Designing a minibinder against homeodomain-interacting protein kinase 1-like

How does a small protein cover a greasy patch while satisfying the polar groups around it? This site on homeodomain-interacting protein kinase 1-like, from Scomber scombrus, mixes hydrophobic side chains with acidic and basic ones. Burying the former releases water, but burying a charge without a partner is costly. Our binder has 67 residues and presents a sheet of strands.

Target sequence: MGTTSSSSADDSCIEDYKFLSRLGYGGFGDVFKCVDKRTKKIVALKVSNRPWGLVREASMLKKLMDHKLDQCNIVKFYNSFGTDRCLVFEPLDISLKGHLAETKVVMQLQDIRTVIEQMAEALDALKKIGVIHSDVNTNNIMLMDRVRPFRVKLIDFGMAISTCSAEQSHIDHGYSNR

Starting binder: MKELQRMVDEDGKPTLIIFKTDDGDNVFVRIDRDGDDVTINIYNLNTGKFITITIKDGKVEIEIEER

Modelled complex:
């Protein structure tokens, strides 16, 4: 009890999670299905496979959650730990690419339209706060479940960038605050 | 050094080992196999030190990085 200053462990540490299976593979990190031992809830845990960790993605995700973009077909981010080397997310089912490969079923036009409309909503919400995802593809579109009409969420903000115009607009409004 | 958890593939071979060092650091060891090629990624979650061991065509390469 001598220290509360282990800041990388204060929110979570790796021992708080039981690793069940590997959900995905990416260039910047691996995603695992885990049980949070404290809450007994299933989460997705992304662990960096780079020396620099996932600092930029974590910063972006915190911005997205501050603007409540989890309400706009974007994955819910809970927390990061280990100096942003581990990211915790809501669990999702399977990527669109994985679903298509597993079922070998050609998507109907209606299904395609539904997915495109949901992704357009997500991208529009990102545009409104000056964010570009930069890596939209079927690996980064996740199904919530296998029930039609499909509900999907956009994941993996490791390539996402901010534009300067969003920050300039915010600063201008801050100056004119009465 | 203390092993905390491991995951194995369908053949029972380790794919992930998590352990705690004597200094209390958590270390993530990922083992990826592609035929005879093996990549071992050792990642200290507390320091960011990263070691990659690549075994390909009978040759071993080791890369060490710190943040």
């Amino acid at each position: 009890m001598g220290t509360t200053s282990s800041s990388s462990a204060d929110d979570s540490c790796i021992e708080d999670y039981k690793f069940l299976s590997r959900l995905g593979y990416g260039g910047f990190g691996d995603v695992f299905k885990c049980v949070d031992k404290r809450t007994k809830k299933i989460v997705a845990l992304k662990v960096s496979n780079r020396p620099w960790g996932l600092v930029r993605e974590a910063s972006m995700l915190k911005k997205l959650m501050d603007h409540k973009l989890d309400q706009c077909n974007i994955v819910k981010f809970y927390n990061s730990f280990g100096t942003d080397r581990c990211l915790v997310f809501e669990p999702l089912d399977i990527s669109l690419k994985g679903h298509l490969a597993e079922t070998k079923v050609v998507m109907q036009l209606q299904d395609i339209r539904t997915v495109i409309e949901q992704m357009a909503e997500a991208l529009d919400a990102l545009k409104k706060i000056g964010v570009i995802h930069s890596d939209v593809n079927t690996n980064n579109i996740m199904l919530m479940d296998r029930v039609r009409p499909f509900r999907v969420k956009l994941i993996d903000f490791g390539m996402a960038i901010s534009t300067c115009s969003a920050e300039q607009s915010h600063i201008d409004h801050g100056y004119s605050n009465r | 050094m203390k092993e905390l958890q491991r995951m194995v593939d369908e053949d029972g071979k380790p794919t992930l080992i998590i352990f705690k060092t004597d200094d209390g650091d958590n270390v993530f060891v990922r083992i990826d196999r592609d035929g005879d090629d093996v990549t071992i990624n050792i990642y200290n979650l507390n320091t960011g030190k990263f070691i990659t061991i690549t075994i390909k065509d009978g040759k071993v390469e080791i890369e060490i990085e710190e943040r």

All structures and binding effects here are model predictions, not experimental findings. Each variant is compared with its parent, the best design so far. Mutations are always in the binder.

1. Problem: Would Phe28Asp with Glu65Gln make predicted binding worse or better? Solution: Far worse. In the parent, Phe28 on the third strand lies against target Ile14, Phe19, Phe32 and Val47, while Glu65 only grazes target Pro51. The variant has no reliable pose. A charge in that hydrophobic patch is the likelier culprit, though neither mutation is tested alone.

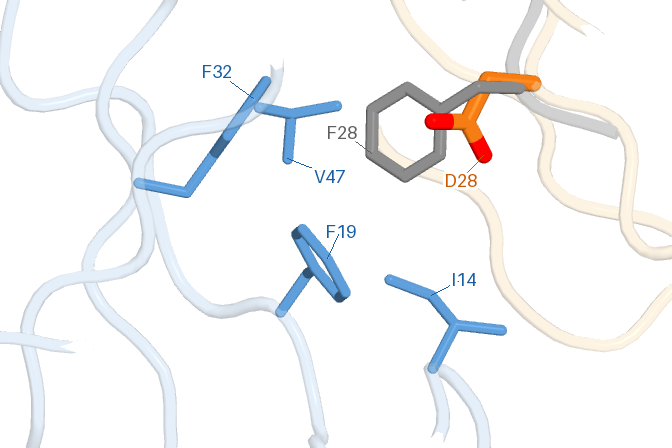
Phe28Asp overlaid on the parent's pose by target Ile14, Phe19, Phe32 and Val47, with the old side chain gray, the new orange and the target blue. In every panel, a dashed line is a polar contact in that particular model; only those that persist from model to model count as bonds in the text.

2. Problem: With Gln5Ala, would the binder hold the target more firmly? Solution: No, less firmly, by prediction. Gln5, on the first strand, hydrogen-bonds to the backbone of target Tyr17 and Phe19. Alanine's methyl group cannot, which may explain why no dependable pose emerges.

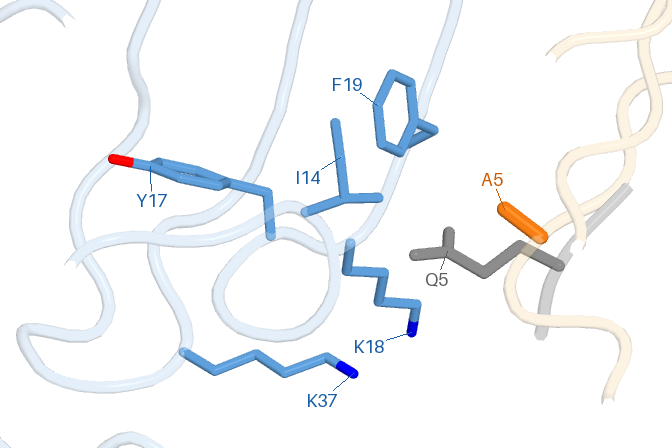
Gln5Ala near target Tyr17 and Phe19.

3. Problem: How would Gln5Glu change engagement with the target? Solution: It weakens predicted engagement, and the pose is again uncertain. Glutamate keeps glutamine's shape but cannot donate a hydrogen bond, so it probably suits that stretch of target backbone poorly.

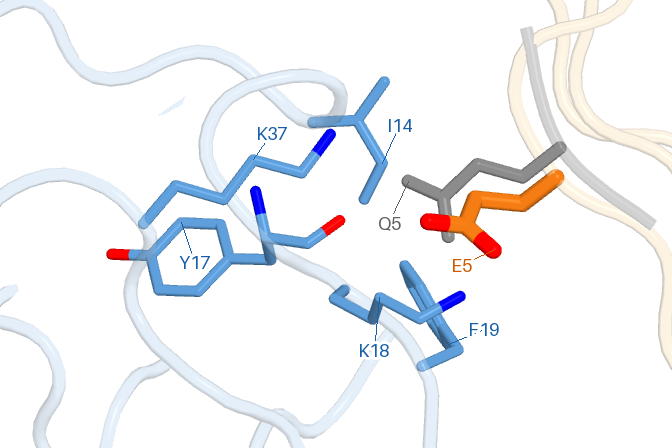
Gln5Glu near target Tyr17 and Phe19.

4. Problem: Would Phe28Tyr make binding worse or better? Solution: Neither, in the model. The ring still meets target Phe32 and Val47, and gives up Ile14 and Phe19 while gaining a hydrogen bond to Asp30. The trade appears even, and the parent stays.

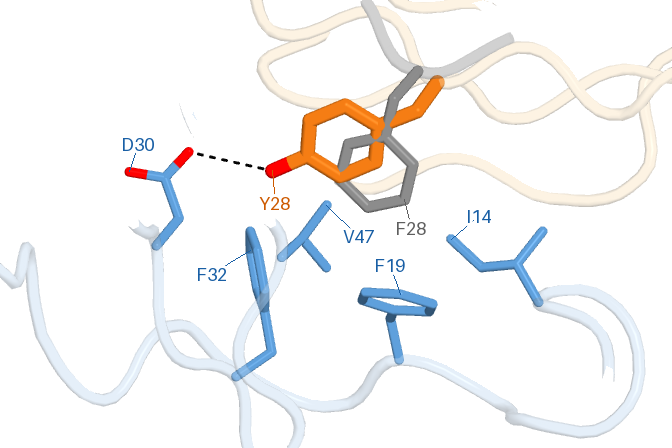
Phe28Tyr among target Ile14, Phe19, Asp30, Phe32 and Val47.

5. Problem: Would Ile18Val give a firmer hold? Solution: No, the expected hold is about the same. Shortened by one carbon, this second-strand side chain keeps target Ile14 and lets go of Phe19, a contact that seems dispensable here. The parent stays.

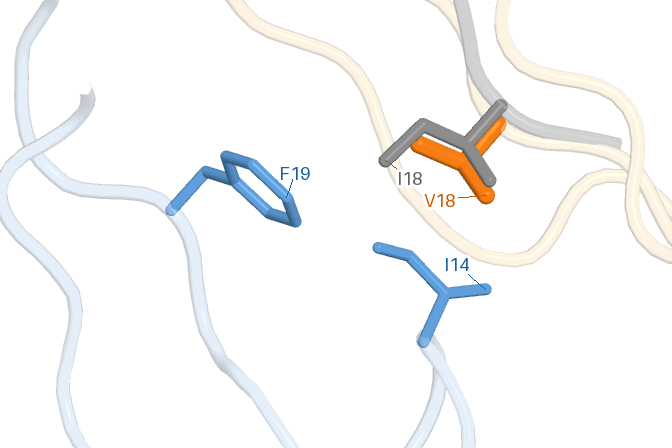
Ile18Val beside target Ile14 and Phe19.

6. Problem: How would Met7Arg with Arg30His change engagement? Solution: They greatly weaken predicted engagement. In the parent, Met7 on the first strand covers target Phe19, Ser21 and Phe32, and Arg30 on the third forms a salt bridge with target Asp30. The variant cannot be placed with confidence. Charge beside aromatic rings could be responsible, as could the shorter, mostly neutral histidine.

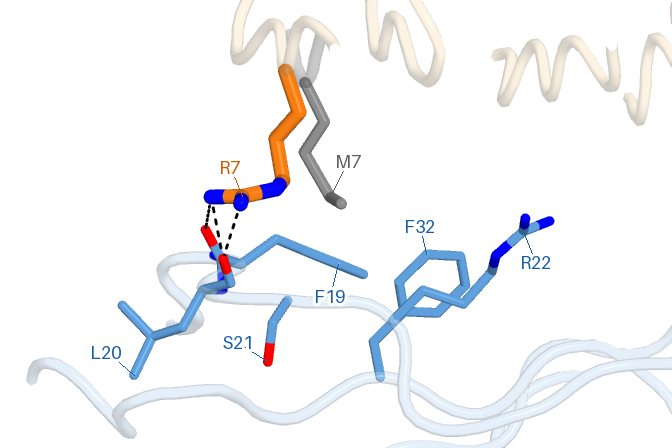
Met7Arg near target Phe19, Ser21, Arg22 and Phe32.

7. Problem: Would Gln5Phe with Asn26Phe make binding worse or better? Solution: Neither, as computed. Phe5 exchanges the backbone hydrogen bonds for packing against target Phe19, Leu20, Ser21 and Phe32, while binder Met7 moves over to target Arg22. On the third strand, Phe26 adds target Cys13 and Glu15 to the Ile14 that asparagine touched. Gains and losses may cancel, and the parent stays.

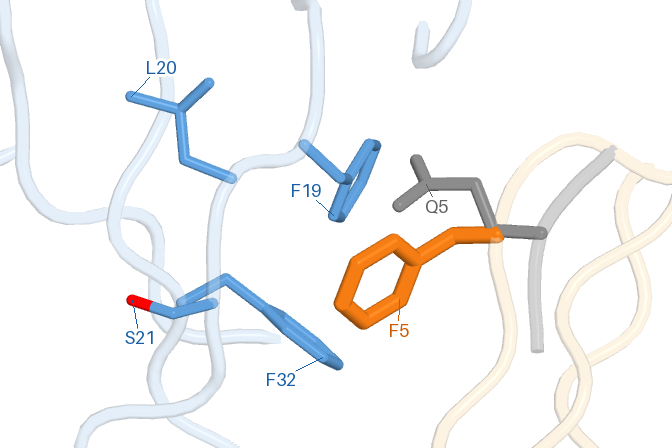
Gln5Phe by target Phe19, Leu20, Ser21 and Phe32, with the old binder overlaid on the new pose.

8. Problem: Would Tyr43Phe with Glu65Tyr tighten the hold? Solution: No, it is predicted to be about as firm as before. Without its hydroxyl, residue 43 on the fourth strand loses hydrogen bonds to target Arg85 and the Arg50 backbone, but packs against both residues, Ser48 and Pro51. Residue 65 still only brushes Pro51. Ring packing may compensate, and the parent stays.

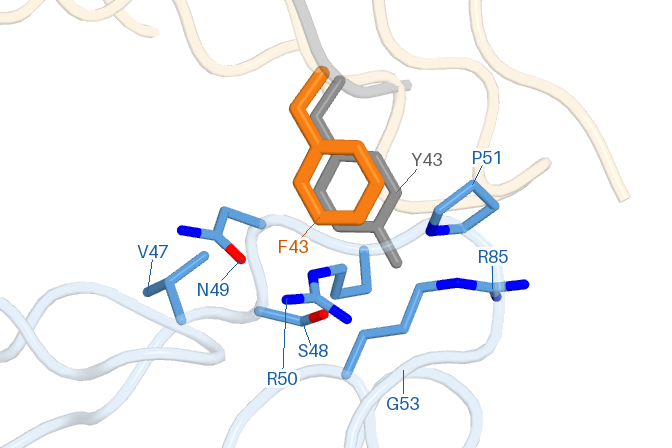
Tyr43Phe near target Ser48, Arg50, Pro51 and Arg85.

9. Problem: How would Leu16Tyr change engagement? Solution: It leaves modelled engagement about unchanged. Leu16, on the second strand, touches target Phe19 and Phe32. Tyrosine keeps Phe32 and hydrogen-bonds to target Arg22 and Asp30, but the salt bridge from binder Asp32 to Arg22 disappears. New polar contacts seem merely to replace old ones, and the parent stays.

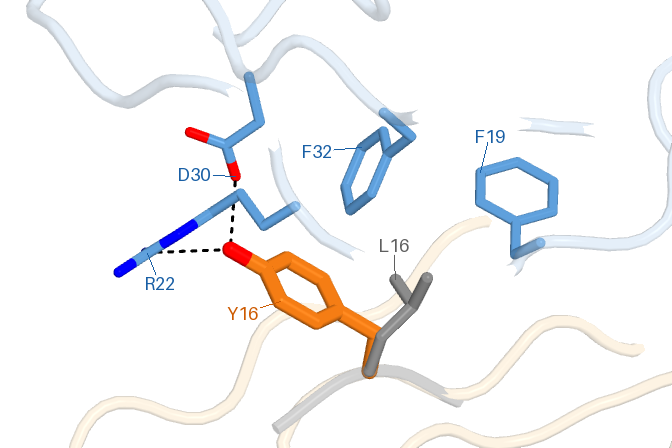
Leu16Tyr among target Phe19, Arg22, Asp30 and Phe32.

10. Problem: Would Asn26Tyr with Phe28Tyr make binding worse or better? Solution: Better, by prediction, and this variant becomes the parent. Where asparagine touched only target Ile14, Tyr26 spreads over Cys13, Ile14 and Glu15 and hydrogen-bonds to Glu15. Tyr28 again reaches target Asp30. Since Phe28Tyr alone changes little, the gain probably comes from Tyr26 or the pairing, with one ring perhaps covering the Ile14 that the other leaves.

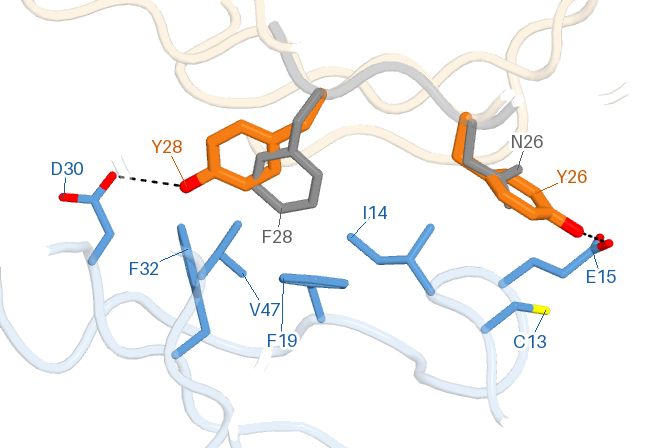
Asn26Tyr and Phe28Tyr with target Cys13, Ile14, Glu15, Asp30, Phe32 and Val47.

11. Problem: Would Arg67Pro give a firmer hold? Solution: Yes, a firmer one is predicted, and the mutation is carried forward. The binder's last residue switches from target Trp52 to Pro51, which explains little. Removing a positive charge may help, since Arg67 lies near target Arg85 in the starting design.

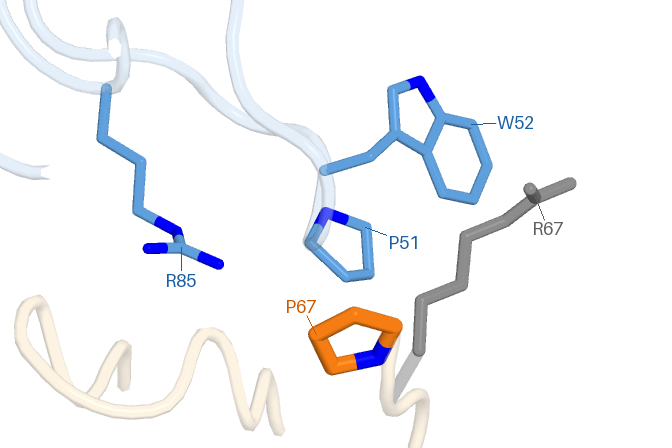
Arg67Pro near target Pro51, Trp52 and Arg85.

12. Problem: How would Gln5Leu with Arg30Lys change engagement? Solution: They sharply weaken computed engagement. Leu5 touches target Phe19 and Phe32 but forfeits the backbone hydrogen bonds, while binder Met7 loses both rings and Leu16 loses Phe19. Lys30 keeps the salt bridge to target Asp30 but no longer packs on Arg22. Disturbed hydrophobic packing is a plausible cause, though the mutations cannot be separated.

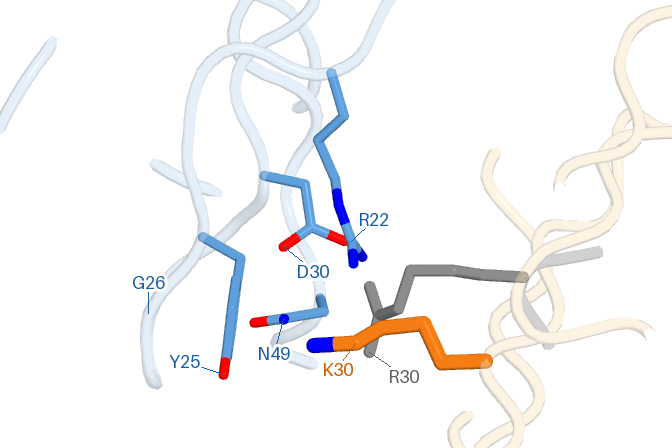
Arg30Lys near target Arg22 and Asp30.

13. Problem: Would Met7Phe make binding worse or better? Solution: Far worse, in the model. Phenylalanine meets the same target Phe19, Ser21 and Phe32, yet binder Leu16 loses Phe19 and Gln5 loses its bond to the Tyr17 backbone. The rigid ring may crowd neighbours that flexible methionine accommodates.

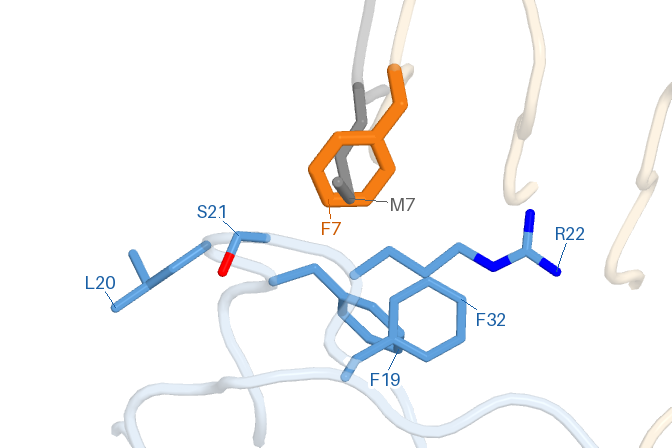
Met7Phe by target Phe19, Ser21 and Phe32.

14. Problem: With Met7Phe and Leu16Val together, would the binder hold more firmly? Solution: Yes, more firmly, by prediction, and this is the new parent. The pose shifts: Phe7 adds target Arg22 to its contacts, and Val16 keeps only Phe32. Binder Thr15 now hydrogen-bonds to Arg22, and Arg30 to the backbone of target Gly26 and Gly29, while Gln5 gives up its backbone bonds. Only Leu16Val separates this from variant 13, so the smaller neighbour probably makes room for the ring.

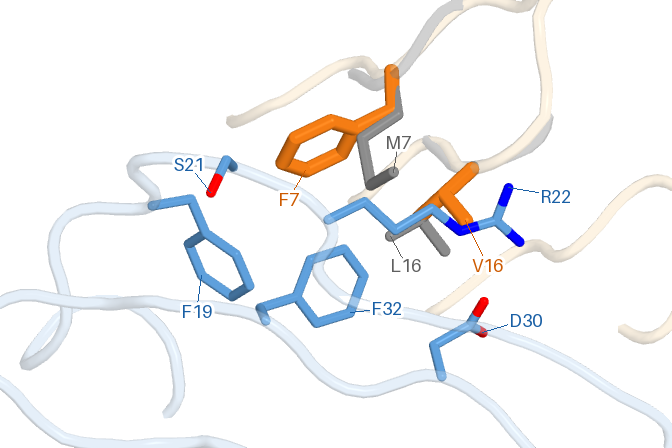
Met7Phe and Leu16Val by target Phe19, Ser21, Arg22 and Phe32, with the old binder overlaid on the new pose.

15. Problem: How would Phe7Tyr with Gly48Ser change engagement? Solution: They greatly weaken predicted engagement. Tyr7 bonds to the backbone of target Arg22 but leaves Phe19, and Ser48 on the fifth strand bonds to target Thr83, which glycine only skims. Binder Gln5 regains its backbone bonds, but Thr15 loses Arg22 and Tyr28 trades target Phe32 for Phe19. Added hydrogen bonds apparently cannot pay for the rearrangement, whichever mutation drives it.

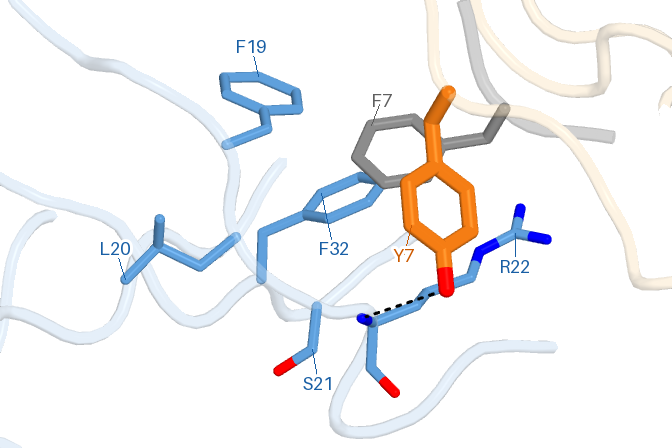
Phe7Tyr by target Phe19, Ser21, Arg22 and Phe32.

16. Problem: Would Tyr28Phe with Leu45Val make binding worse or better? Solution: Far worse, as modelled. Phe28 recovers target Ile14 and Phe19 but loses the bond to Asp30. Leu45, in a loop, nestles against target Ile14, Gly82, Arg85 and Cys86 and shares a backbone hydrogen bond with Thr83, whereas valine hardly reaches the surface. The two rings are about equivalent in variant 4, so suspicion falls on Val45, although the parent has since changed.

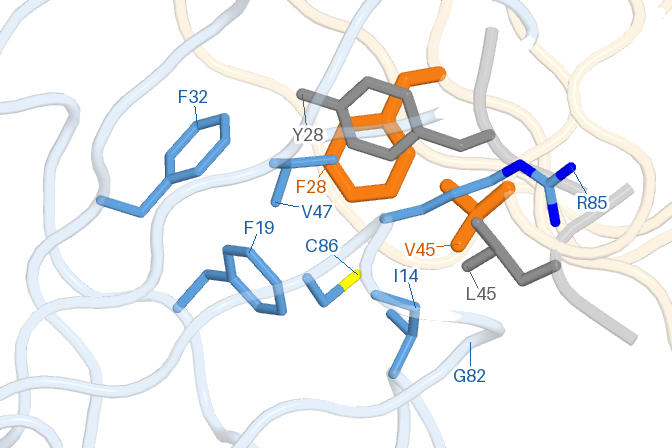
Tyr28Phe and Leu45Val with target Ile14, Phe19, Phe32, Gly82, Arg85 and Cys86.

17. Problem: Would Gln5Ala with Tyr43Val give a firmer hold? Solution: No, a less firm one is expected. Ala5 still touches target Phe19, as glutamine does in this pose. Tyr43 hydrogen-bonds to target Asn49 and packs on Asn49 and Arg85, while valine scarcely reaches Ser48 and Asn49. Losing the ring is a likely cost, but Gln5Ala, unfavorable in variant 2, may contribute.

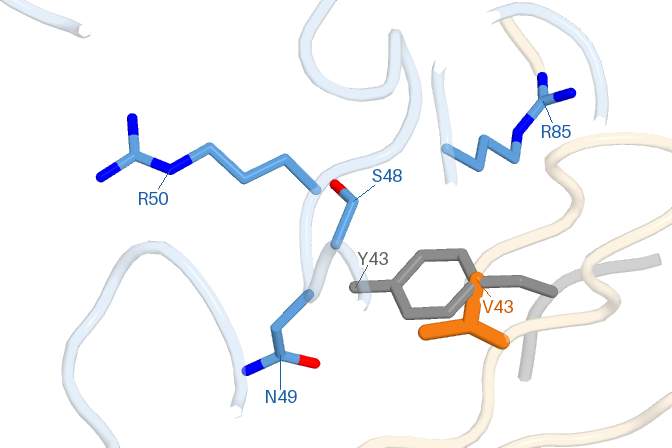
Tyr43Val near target Ser48, Asn49 and Arg85.

The best design is variant 14, carrying Met7Phe, Leu16Val, Asn26Tyr, Phe28Tyr and Arg67Pro. Its predicted binding is far better than the starting binder's, and its modelled interface is confident.

Final binder: MKELQRFVDEDGKPTVIIFKTDDGDYVYVRIDRDGDDVTINIYNLNTGKFITITIKDGKVEIEIEEP

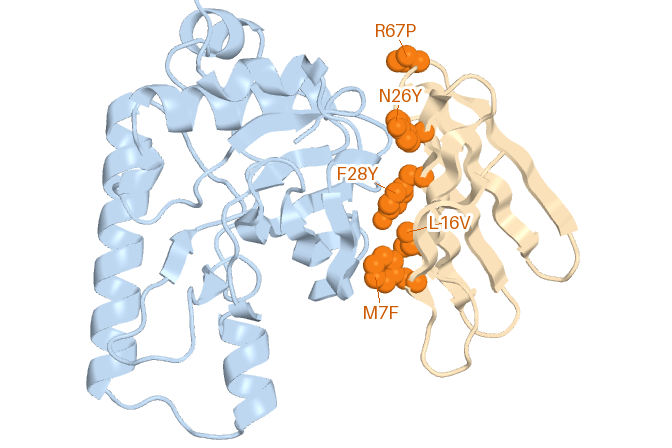
The final complex, with the target pale blue, the binder pale orange and side chains that differ from the start as orange spheres.

So what does this target want? The predictions favor hydrophobic cover over target Ile14, Phe19, Phe32 and Val47, supplied by binder Phe7, Val16, Ile18 and a ring at 28. Sizes must match: phenylalanine at 7 is favored with valine at 16, but not with leucine. At the rim, they favor tyrosines at 26 and 28, which pack while bonding to target Glu15 and Asp30. The best design also keeps Arg30 against target Asp30, a ring at 43 and leucine at 45 against the target's loops, glutamine at 5 and the uncharged proline at 67.

The predictions disfavor alanine or glutamate at 5 in the starting pose. On the weaker evidence of paired mutations, they also argue against charge at 7 or 28, replacing Arg30, shrinking 43 or 45, and adding hydrogen bonds at the expense of packing.